The target was the ferrous iron transporter FeoA-like domain-containing protein from Planctomycetota.

Target sequence: MTSLREIAVGSTAEVELITGSDPTSERLLEMGITPGVHVRVIGVAPLGCPLELEVRGYRLSIRRSDAARVAVFPSVGPRSPRAGSAPLRRPLPR

Starting nanobody, numbered sequentially along the chain: QVQLVETGGGLVQPGGSLRLSCTASGFTIKYNAMTWYRQAPGKQRELVAVINPKGDRTNYTDSVRGRFTISRDNTKNMVYLQMNSLKPEDTAVYYCNVPNSKSWGQGTQVTVSS

Co-folded model of the target and the binder:
């Protein structure tokens, strides 16, 4: 299984499921990281943690260990289908 | 009330095929990824297949890849598992669910035996 931890910066992945059934998994689900949602990896801190994500139009950060709990479908590219590899607050490309 | 009902199980010889169906009521599946799990006697329940809400992305556990196909019909609120080239080790109760759900239906028994 591929997890969100393995997704390159600038790439988008679709969530398959959250592994485990503990408070960490409940918190990830409550943050909106839910099966079927698209998540874009915006960046990663210099030491590799935390990951910065865009989910449902919001920015949020999670630990690398938490990203490993997010199983994703086998994915196709390094960027969002609609947005290209843009940083935040730029107009979306066509 | 939310309910998922699995059907289509049965007894089949090795190399045979079965098609499982999962009927959802009390909610629409079109906004949810959907899964099939299975549980053999004395084993933990394991993921078999998952399909995204749109139906254009799927994943499978390695032991069934190439033999099983998950599909969905959002207009009928149904999920399917086509199982081909069945082996004795596929014998289990099969369950349909929404990912990360803690509620399980009764499942449908699949028995592969000569």
């Amino acid at each position: 299984m591929t997890s969100l931890r393995e997704i390159a910066v600038g790439s988008t992945a679709e969530v398959e499921l959250i592994t485990g059934s503990d408070p960490t998994s409940e918190r990830l689900l409550e943050m909106g990281i839910t099966p079927g949602v698209h998540v874009r990896v915006i960046g990663v801190a210099p030491l590799g943690c935390p990951l910065e994500l865009e989910v449902r139009g919001y920015r949020l950060s999670i630990r690398r260990s938490d990203a490993a709990r997010v199983a994703v479908f086998p994915s196709v590219g390094p960027r969002s289908p609609r947005a290209g590899s843009a940083p935040l607050r730029r107009p979306l490309p066509r | 009330q939310v309910q998922l009902v699995e059907t289509g199980g049965g007894l089949v010889q090795p190399g045979g095929s079965l098609r499982l169906s999962c009927t959802a009521s009390g909610f629409t599946i079109k906004y949810n990824a959907m899964t099939w799990y299975r549980q053999a006697p004395g084993k933990q329940r394991e993921l078999v297949a998952v399909i995204n809400p749109k139906g254009d992305r799927t994943n499978y556990t390695d032991s069934v890849r190439g033999r099983f196909t998950i599909s969905r019909d959002n207009t009928k609120n149904m999920v399917y598992l086509q199982m081909n080239s069945l082996k004795p080790e596929d014998t289990a109760v099969y369950y349909c669910n929404v990912p990360n759900s803690k509620s399980w239906g009764q499942g449908t028994q699949v028995t592969v035996s000569s």

Every structure and every effect on binding described here came from computer modelling, and none was measured.

We begin with a mutant that carried two changes in the binder's CDR2, Val50→Thr and Lys54→Ser, and it ranked higher than the starting design. Val50 had rested against the target's Glu16 and Phe73. Threonine, nearly the same shape but with a hydroxyl in place of one methyl, kept that packing and added a hydrogen bond to Glu16. Position 54 had no lasting contact with the target as either lysine or serine. Nearby, the binder's Arg57 now packed against the target's Glu14, although the binder's Asp56 also came close to that like-charged side chain. The new hydrogen bond was a plausible source of the gain, but the two changes were not separated. Both were carried forward.

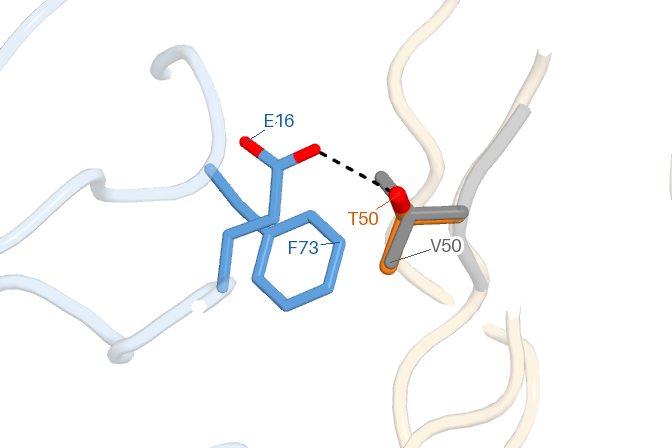
Val50→Thr beside the target's Glu16 and Phe73, with the old side chain in gray, the new one in orange and target residues in blue. Throughout, dashed lines are the polar contacts of just the one model drawn; the description keeps to bonds found in a majority of the models.

Next came Pro99→Ala in CDR3, which was predicted to bind better than the best design so far. Alanine touched the target's Pro35, just as proline had, and the neighbouring binder residue, Asn100, gained a contact with Pro35 too. Removing the rigid ring may have let the loop settle more closely against the target. Ala99 joined Thr50 and Ser54 in the best design so far.

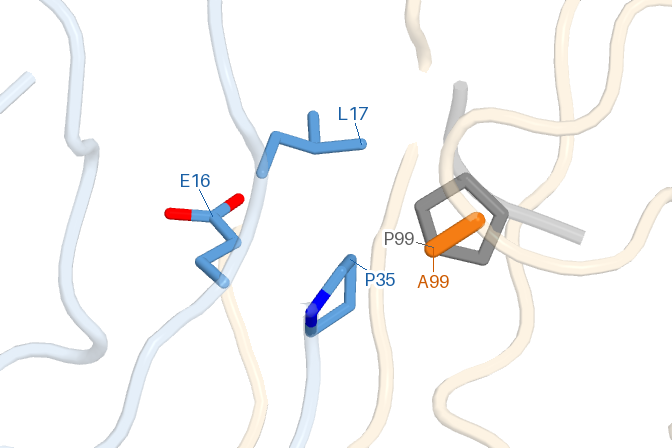
Pro99→Ala with the target's Glu16, Leu17 and Pro35.

With Thr50→Val and Ala99→Val together, the mutant ranked far lower. Back as valine, position 50 still lay against the target's Glu16 and Phe73 but lost its hydrogen bond. Val99 kept the contact with Pro35 and also reached the target's Leu17. Notice that touching more of the target did not make a better design. The missing hydroxyl, crowding by the branched side chain at 99, or both could have been responsible, and neither change was kept.

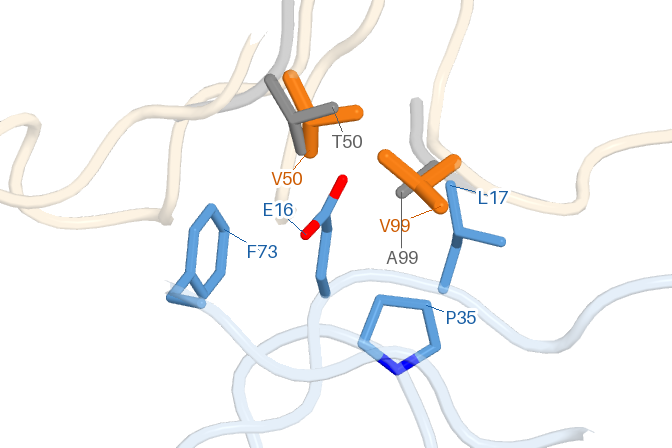
Thr50→Val and Ala99→Val with the target's Glu16, Leu17, Pro35 and Phe73.

Ala99→Ile, on its own, made the binder much less likely to bind, by the model. Where alanine had sat against the target's Pro35, the isoleucine mutant could not be placed reliably on the target at all, so there were no new contacts to read. Both side chains are hydrophobic, which suggested a problem of size and shape: this spot seemed to accept a methyl group or a compact proline ring, but not a long, branched chain.

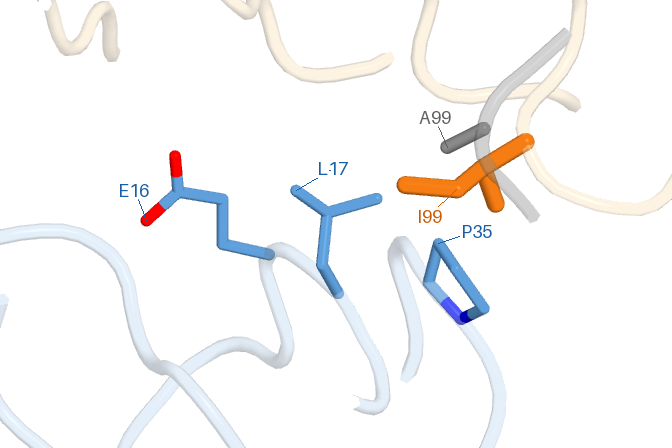
Ala99→Ile, laid onto the earlier design's pose, with the target's Glu16, Leu17 and Pro35.

Back in CDR2, Asn52→Leu was predicted to weaken binding sharply. The binder's Asn52 had formed a hydrogen bond with the target's Glu14 while packing against both Glu14 and Phe73. With leucine, the model found no convincing complex. Leucine is roughly the size of asparagine but cannot donate a hydrogen bond from its side chain, so it probably left the carboxylate facing a greasy surface.

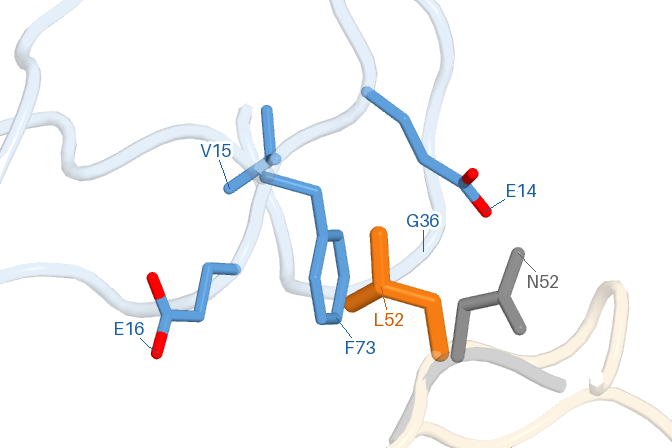
Asn52→Leu, overlaid on the earlier design's pose, with the target's Glu14, Glu16 and Phe73.

At the same position, Asn52→Lys ranked far worse than the best design so far, and its placement on the target was uncertain. A positive charge near the target's Glu14 sounds attractive, but lysine is long and flexible. Its amine may have overshot the spot where asparagine's short amide met the glutamate.

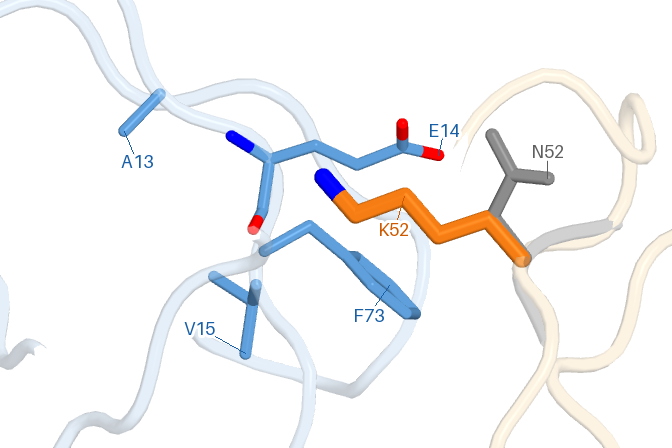
Asn52→Lys, set on the earlier design's pose, with the target's Glu14, Val15 and Phe73.

The mutant with Asn52→Tyr was also predicted to bind much worse, again without a dependable arrangement of the two proteins. In principle tyrosine can both donate a hydrogen bond and stack on a ring such as the target's Phe73, but it needs far more room than asparagine. Taken together, the three replacements suggested that position 52 needed a side chain that was both short and polar. Asn52 stayed.

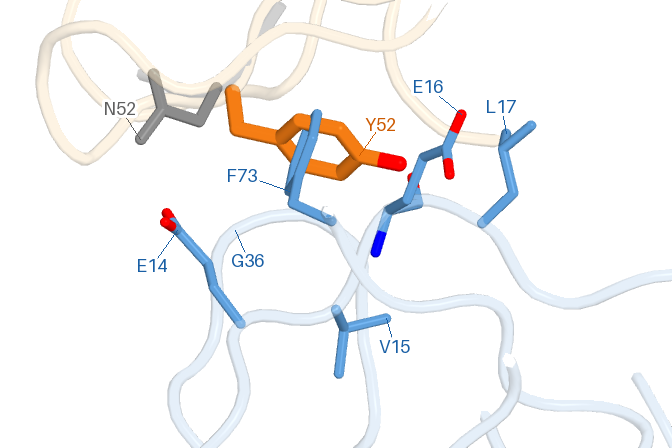
Asn52→Tyr, laid onto the earlier design's pose, with the target's Glu14, Gly36 and Phe73.

Further along CDR2, the pair Arg57→Lys and Asn59→Gln ranked much lower. In the best design so far, Arg57 made a salt bridge with the target's Glu14, packed against Glu14 and Phe73, and gave a hydrogen bond to the backbone of Pro74. Asn59 was hydrogen-bonded to the target's Glu16 and lay against Glu16 and Pro74. These changes look conservative, yet the model could no longer settle on a bound position. Lysine lacks the broad guanidinium group that lets arginine serve several partners, and glutamine carries its amide one carbon further out. Either could have spoiled the fit.

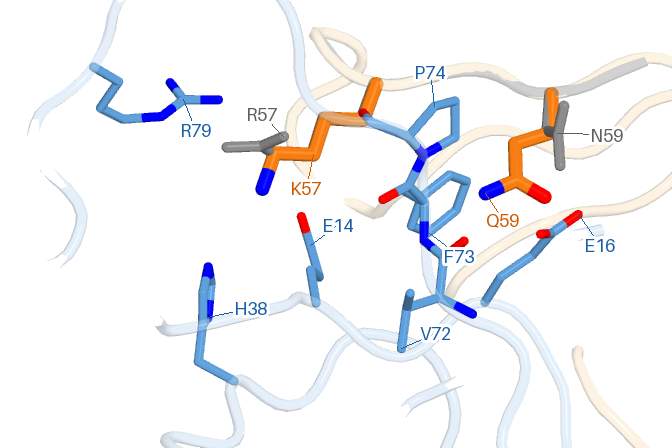
Arg57→Lys and Asn59→Gln, overlaid on the earlier design's pose, with the target's Glu14, Glu16, Phe73 and Pro74.

Asn59→Leu was tried as a single change, and by the model it was far less likely to bind. No trustworthy complex emerged. Leucine might have suited the ring of the target's Pro74, but it could not replace asparagine's hydrogen bond to Glu16. As at position 52, a small amide facing a glutamate seemed to do something that a hydrocarbon of similar size could not.

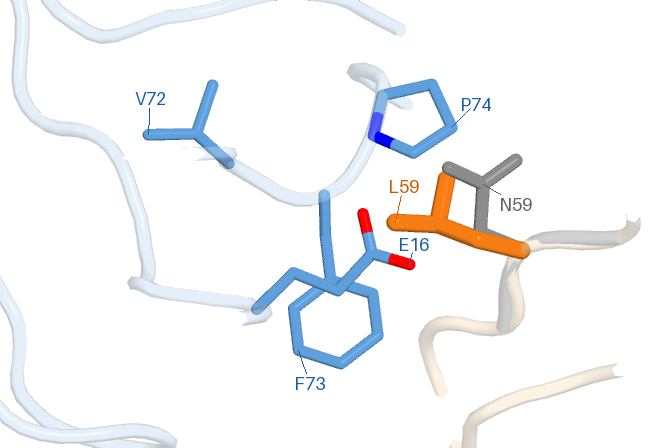
Asn59→Leu, set on the earlier design's pose, with the target's Glu16, Phe73 and Pro74.

Combining Thr50→Val with Asn100→Tyr in CDR3 gave a mutant that ranked far worse and had no reliable binding geometry. The binder's Asn100 had made a hydrogen bond to the backbone of the target's Ile18, while nestling against Ile18, Leu29 and Pro35. The mutant put a large ring there and also removed the hydroxyl that Thr50 had offered to the target's Glu16. This result alone could not tell us which mattered more.

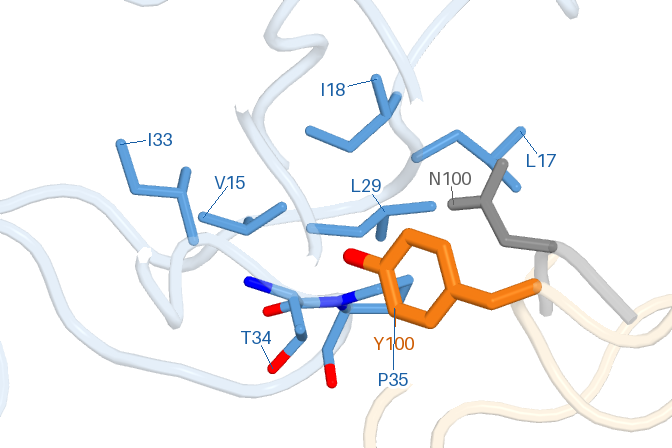
Asn100→Tyr from the double mutant, laid onto the earlier design's pose, with the target's Ile18, Leu29 and Pro35.

Ala33→Met in CDR1, together with Arg57→Phe, was predicted to weaken binding greatly. Ala33 had touched the target's Pro35, and methionine may have been too long for that space. Phenylalanine at 57 could conceivably have packed on the target's Phe73, but it could supply neither the salt bridge to Glu14 nor the hydrogen bond to Pro74. With two changes and no well-defined complex, both explanations remained guesses.

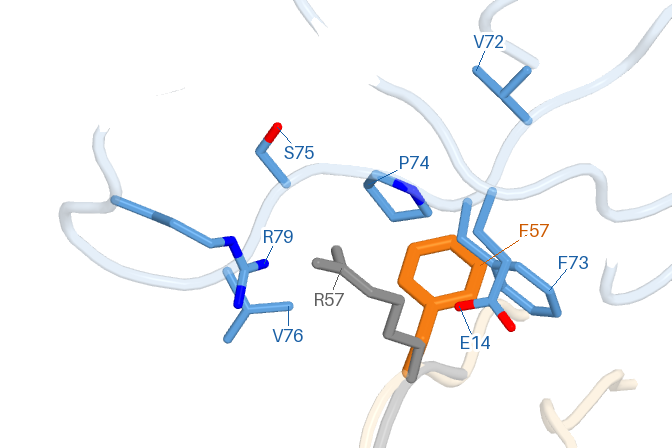
Arg57→Phe from the double mutant, overlaid on the earlier design's pose, with the target's Glu14, Phe73 and Pro74.

Then Asn100→Tyr was made with Thr50 left in place, and it ranked far lower than the best design so far. Once more the model could not position the binder with confidence, so the tyrosine by itself was enough to cause a large drop. The target's Ile18, Leu29 and Pro35 are hydrophobic and might seem to invite an aromatic ring. A backbone hydrogen bond, however, demands a precise distance and angle, and tyrosine was probably too big to make the one that asparagine had made to Ile18.

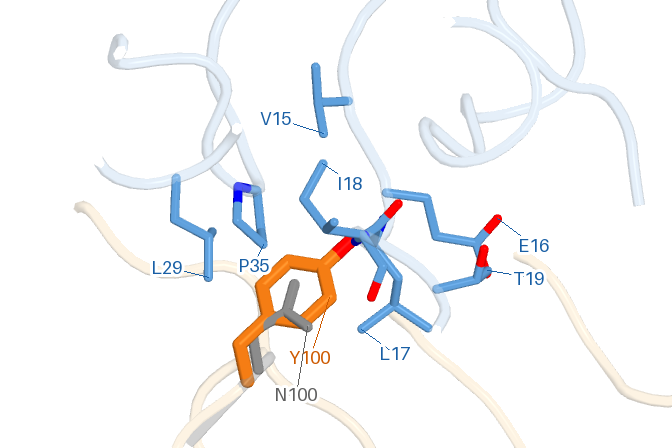
Asn100→Tyr alone, set on the earlier design's pose, with the target's Leu17, Ile18, Leu29 and Pro35.

For Thr50→Asn, the prediction was much worse binding, with no clear placement on the target. Threonine had given the target's Glu16 a hydrogen bond while packing against Glu16 and Phe73. Asparagine can donate hydrogen bonds too, so polarity was evidently not enough. Valine had given a plausible complex in the starting design, which suggested that this position depended on the compact, branched shape that valine and threonine share.

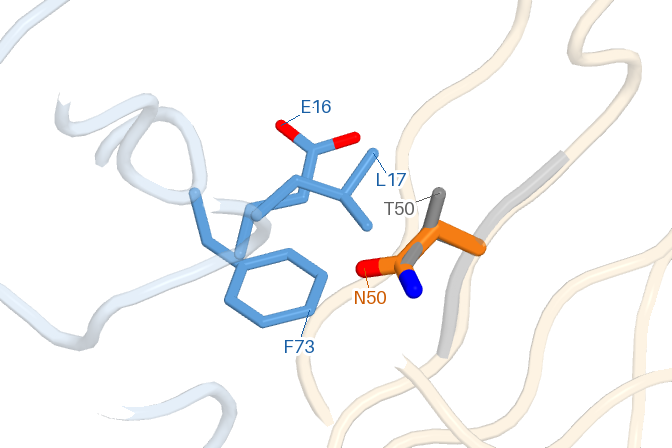
Thr50→Asn, laid onto the earlier design's pose, with the target's Glu16, Leu17 and Phe73.

The mutant carrying Asn59→Gln and Ala99→Asn was much less likely to bind, by the model, and its complex was too uncertain to interpret. The longer glutamine may have misplaced the amide that had bonded to the target's Glu16. At 99, asparagine brought a larger, polar group to where a methyl had met the target's Pro35. Neither change was tested singly, so the loss could not be assigned.

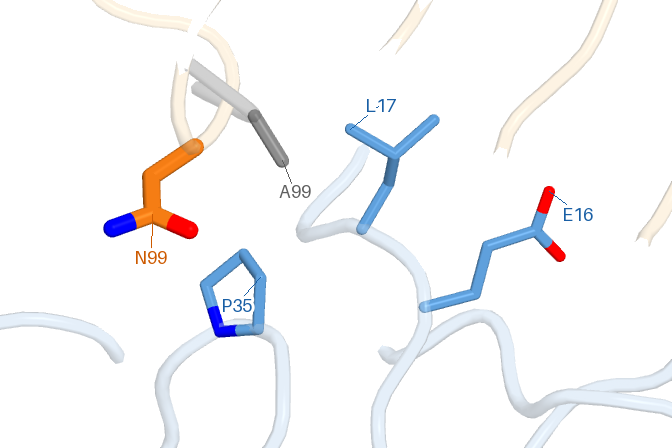
Ala99→Asn from the double mutant, overlaid on the earlier design's pose, with the target's Glu16, Leu17 and Pro35.

Two neighbouring changes in CDR2, Arg57→Ile and Thr58→Ile, ranked far worse and yielded no credible complex. Thr58 had only grazed the target's Phe73 and Pro74, whereas Arg57 had been tied to Glu14 and the Pro74 backbone by polar contacts that isoleucine cannot form. That made the loss of arginine the likelier cause, though each mutant that replaced it carried a second change as well.

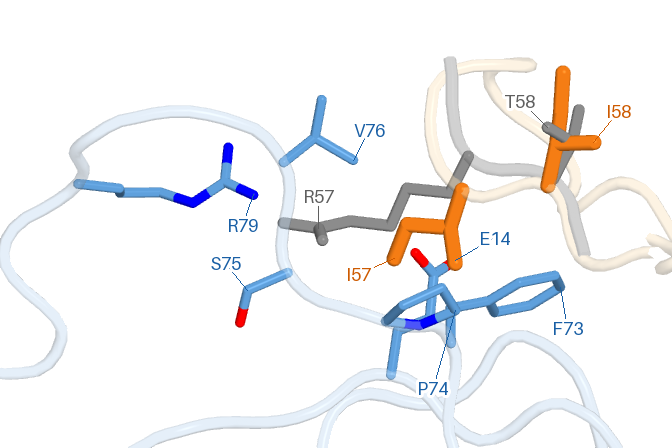
Arg57→Ile and Thr58→Ile, set on the earlier design's pose, with the target's Glu14, Phe73 and Pro74.

With Pro53→Arg, also in CDR2, the ranking stayed about the same. Proline had rested on the target's Gly36, while arginine found no consistent partner on the target, and the binder's Ala33 lost its contact with Pro35. The contacts did not explain why these losses cost so little, though position 53 may simply have been near enough to the edge for a long side chain to point into solvent. The change was not kept.

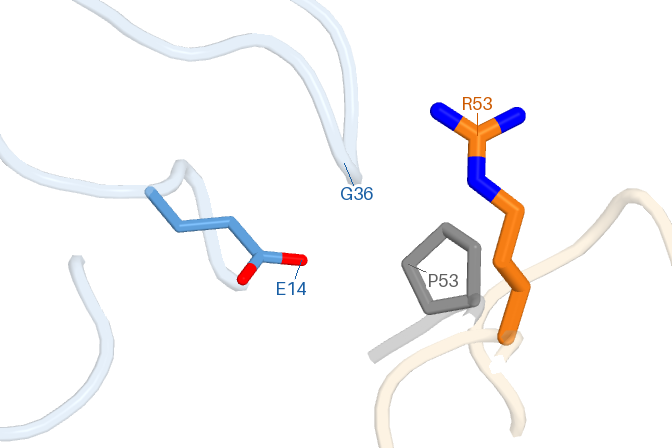
Pro53→Arg with the target's Glu14 and Gly36.

The best design overall was therefore the one with Val50→Thr, Lys54→Ser and Pro99→Ala. It ranked far higher than the starting nanobody, and the model was moderately confident in its interface.

Final sequence: QVQLVETGGGLVQPGGSLRLSCTASGFTIKYNAMTWYRQAPGKQRELVATINPSGDRTNYTDSVRGRFTISRDNTKNMVYLQMNSLKPEDTAVYYCNVANSKSWGQGTQVTVSS

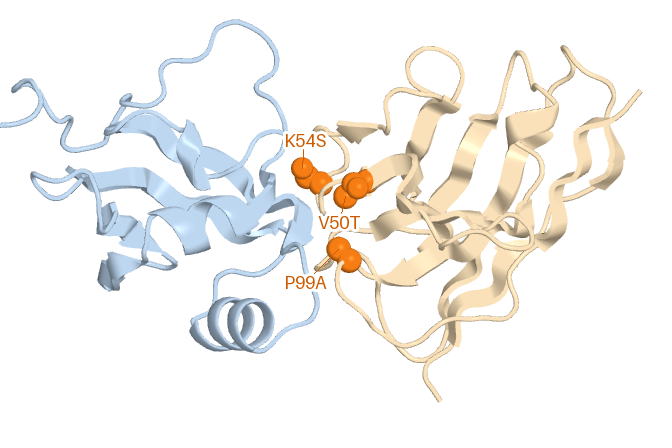
The whole final complex, with the target in pale blue, the binder in pale orange and the side chains that differ from the start as orange spheres.

So what did this target want from a binder? Facing the target's Glu14, Glu16 and Phe73, the predictions favored precisely sized polar side chains in CDR2: threonine at 50, asparagines at 52 and 59 and, on less direct evidence, arginine at 57. Around the target's Pro35 they favored a small alanine at 99, with Asn100 reaching the backbone of Ile18. The binder's Ala33 on Pro35, Leu47 on Leu17 and Lys102 paired with Glu26 completed the modelled interface, but none was tested on its own, while position 53 appeared tolerant.

The predictions argued against bulk at 52, 99 and 100, against trading the hydrogen-bonding asparagines for hydrophobic side chains, and against assuming that one polar residue could stand in for another. What they favored was a close fit, with each hydrogen-bond donor just long enough to meet its partner.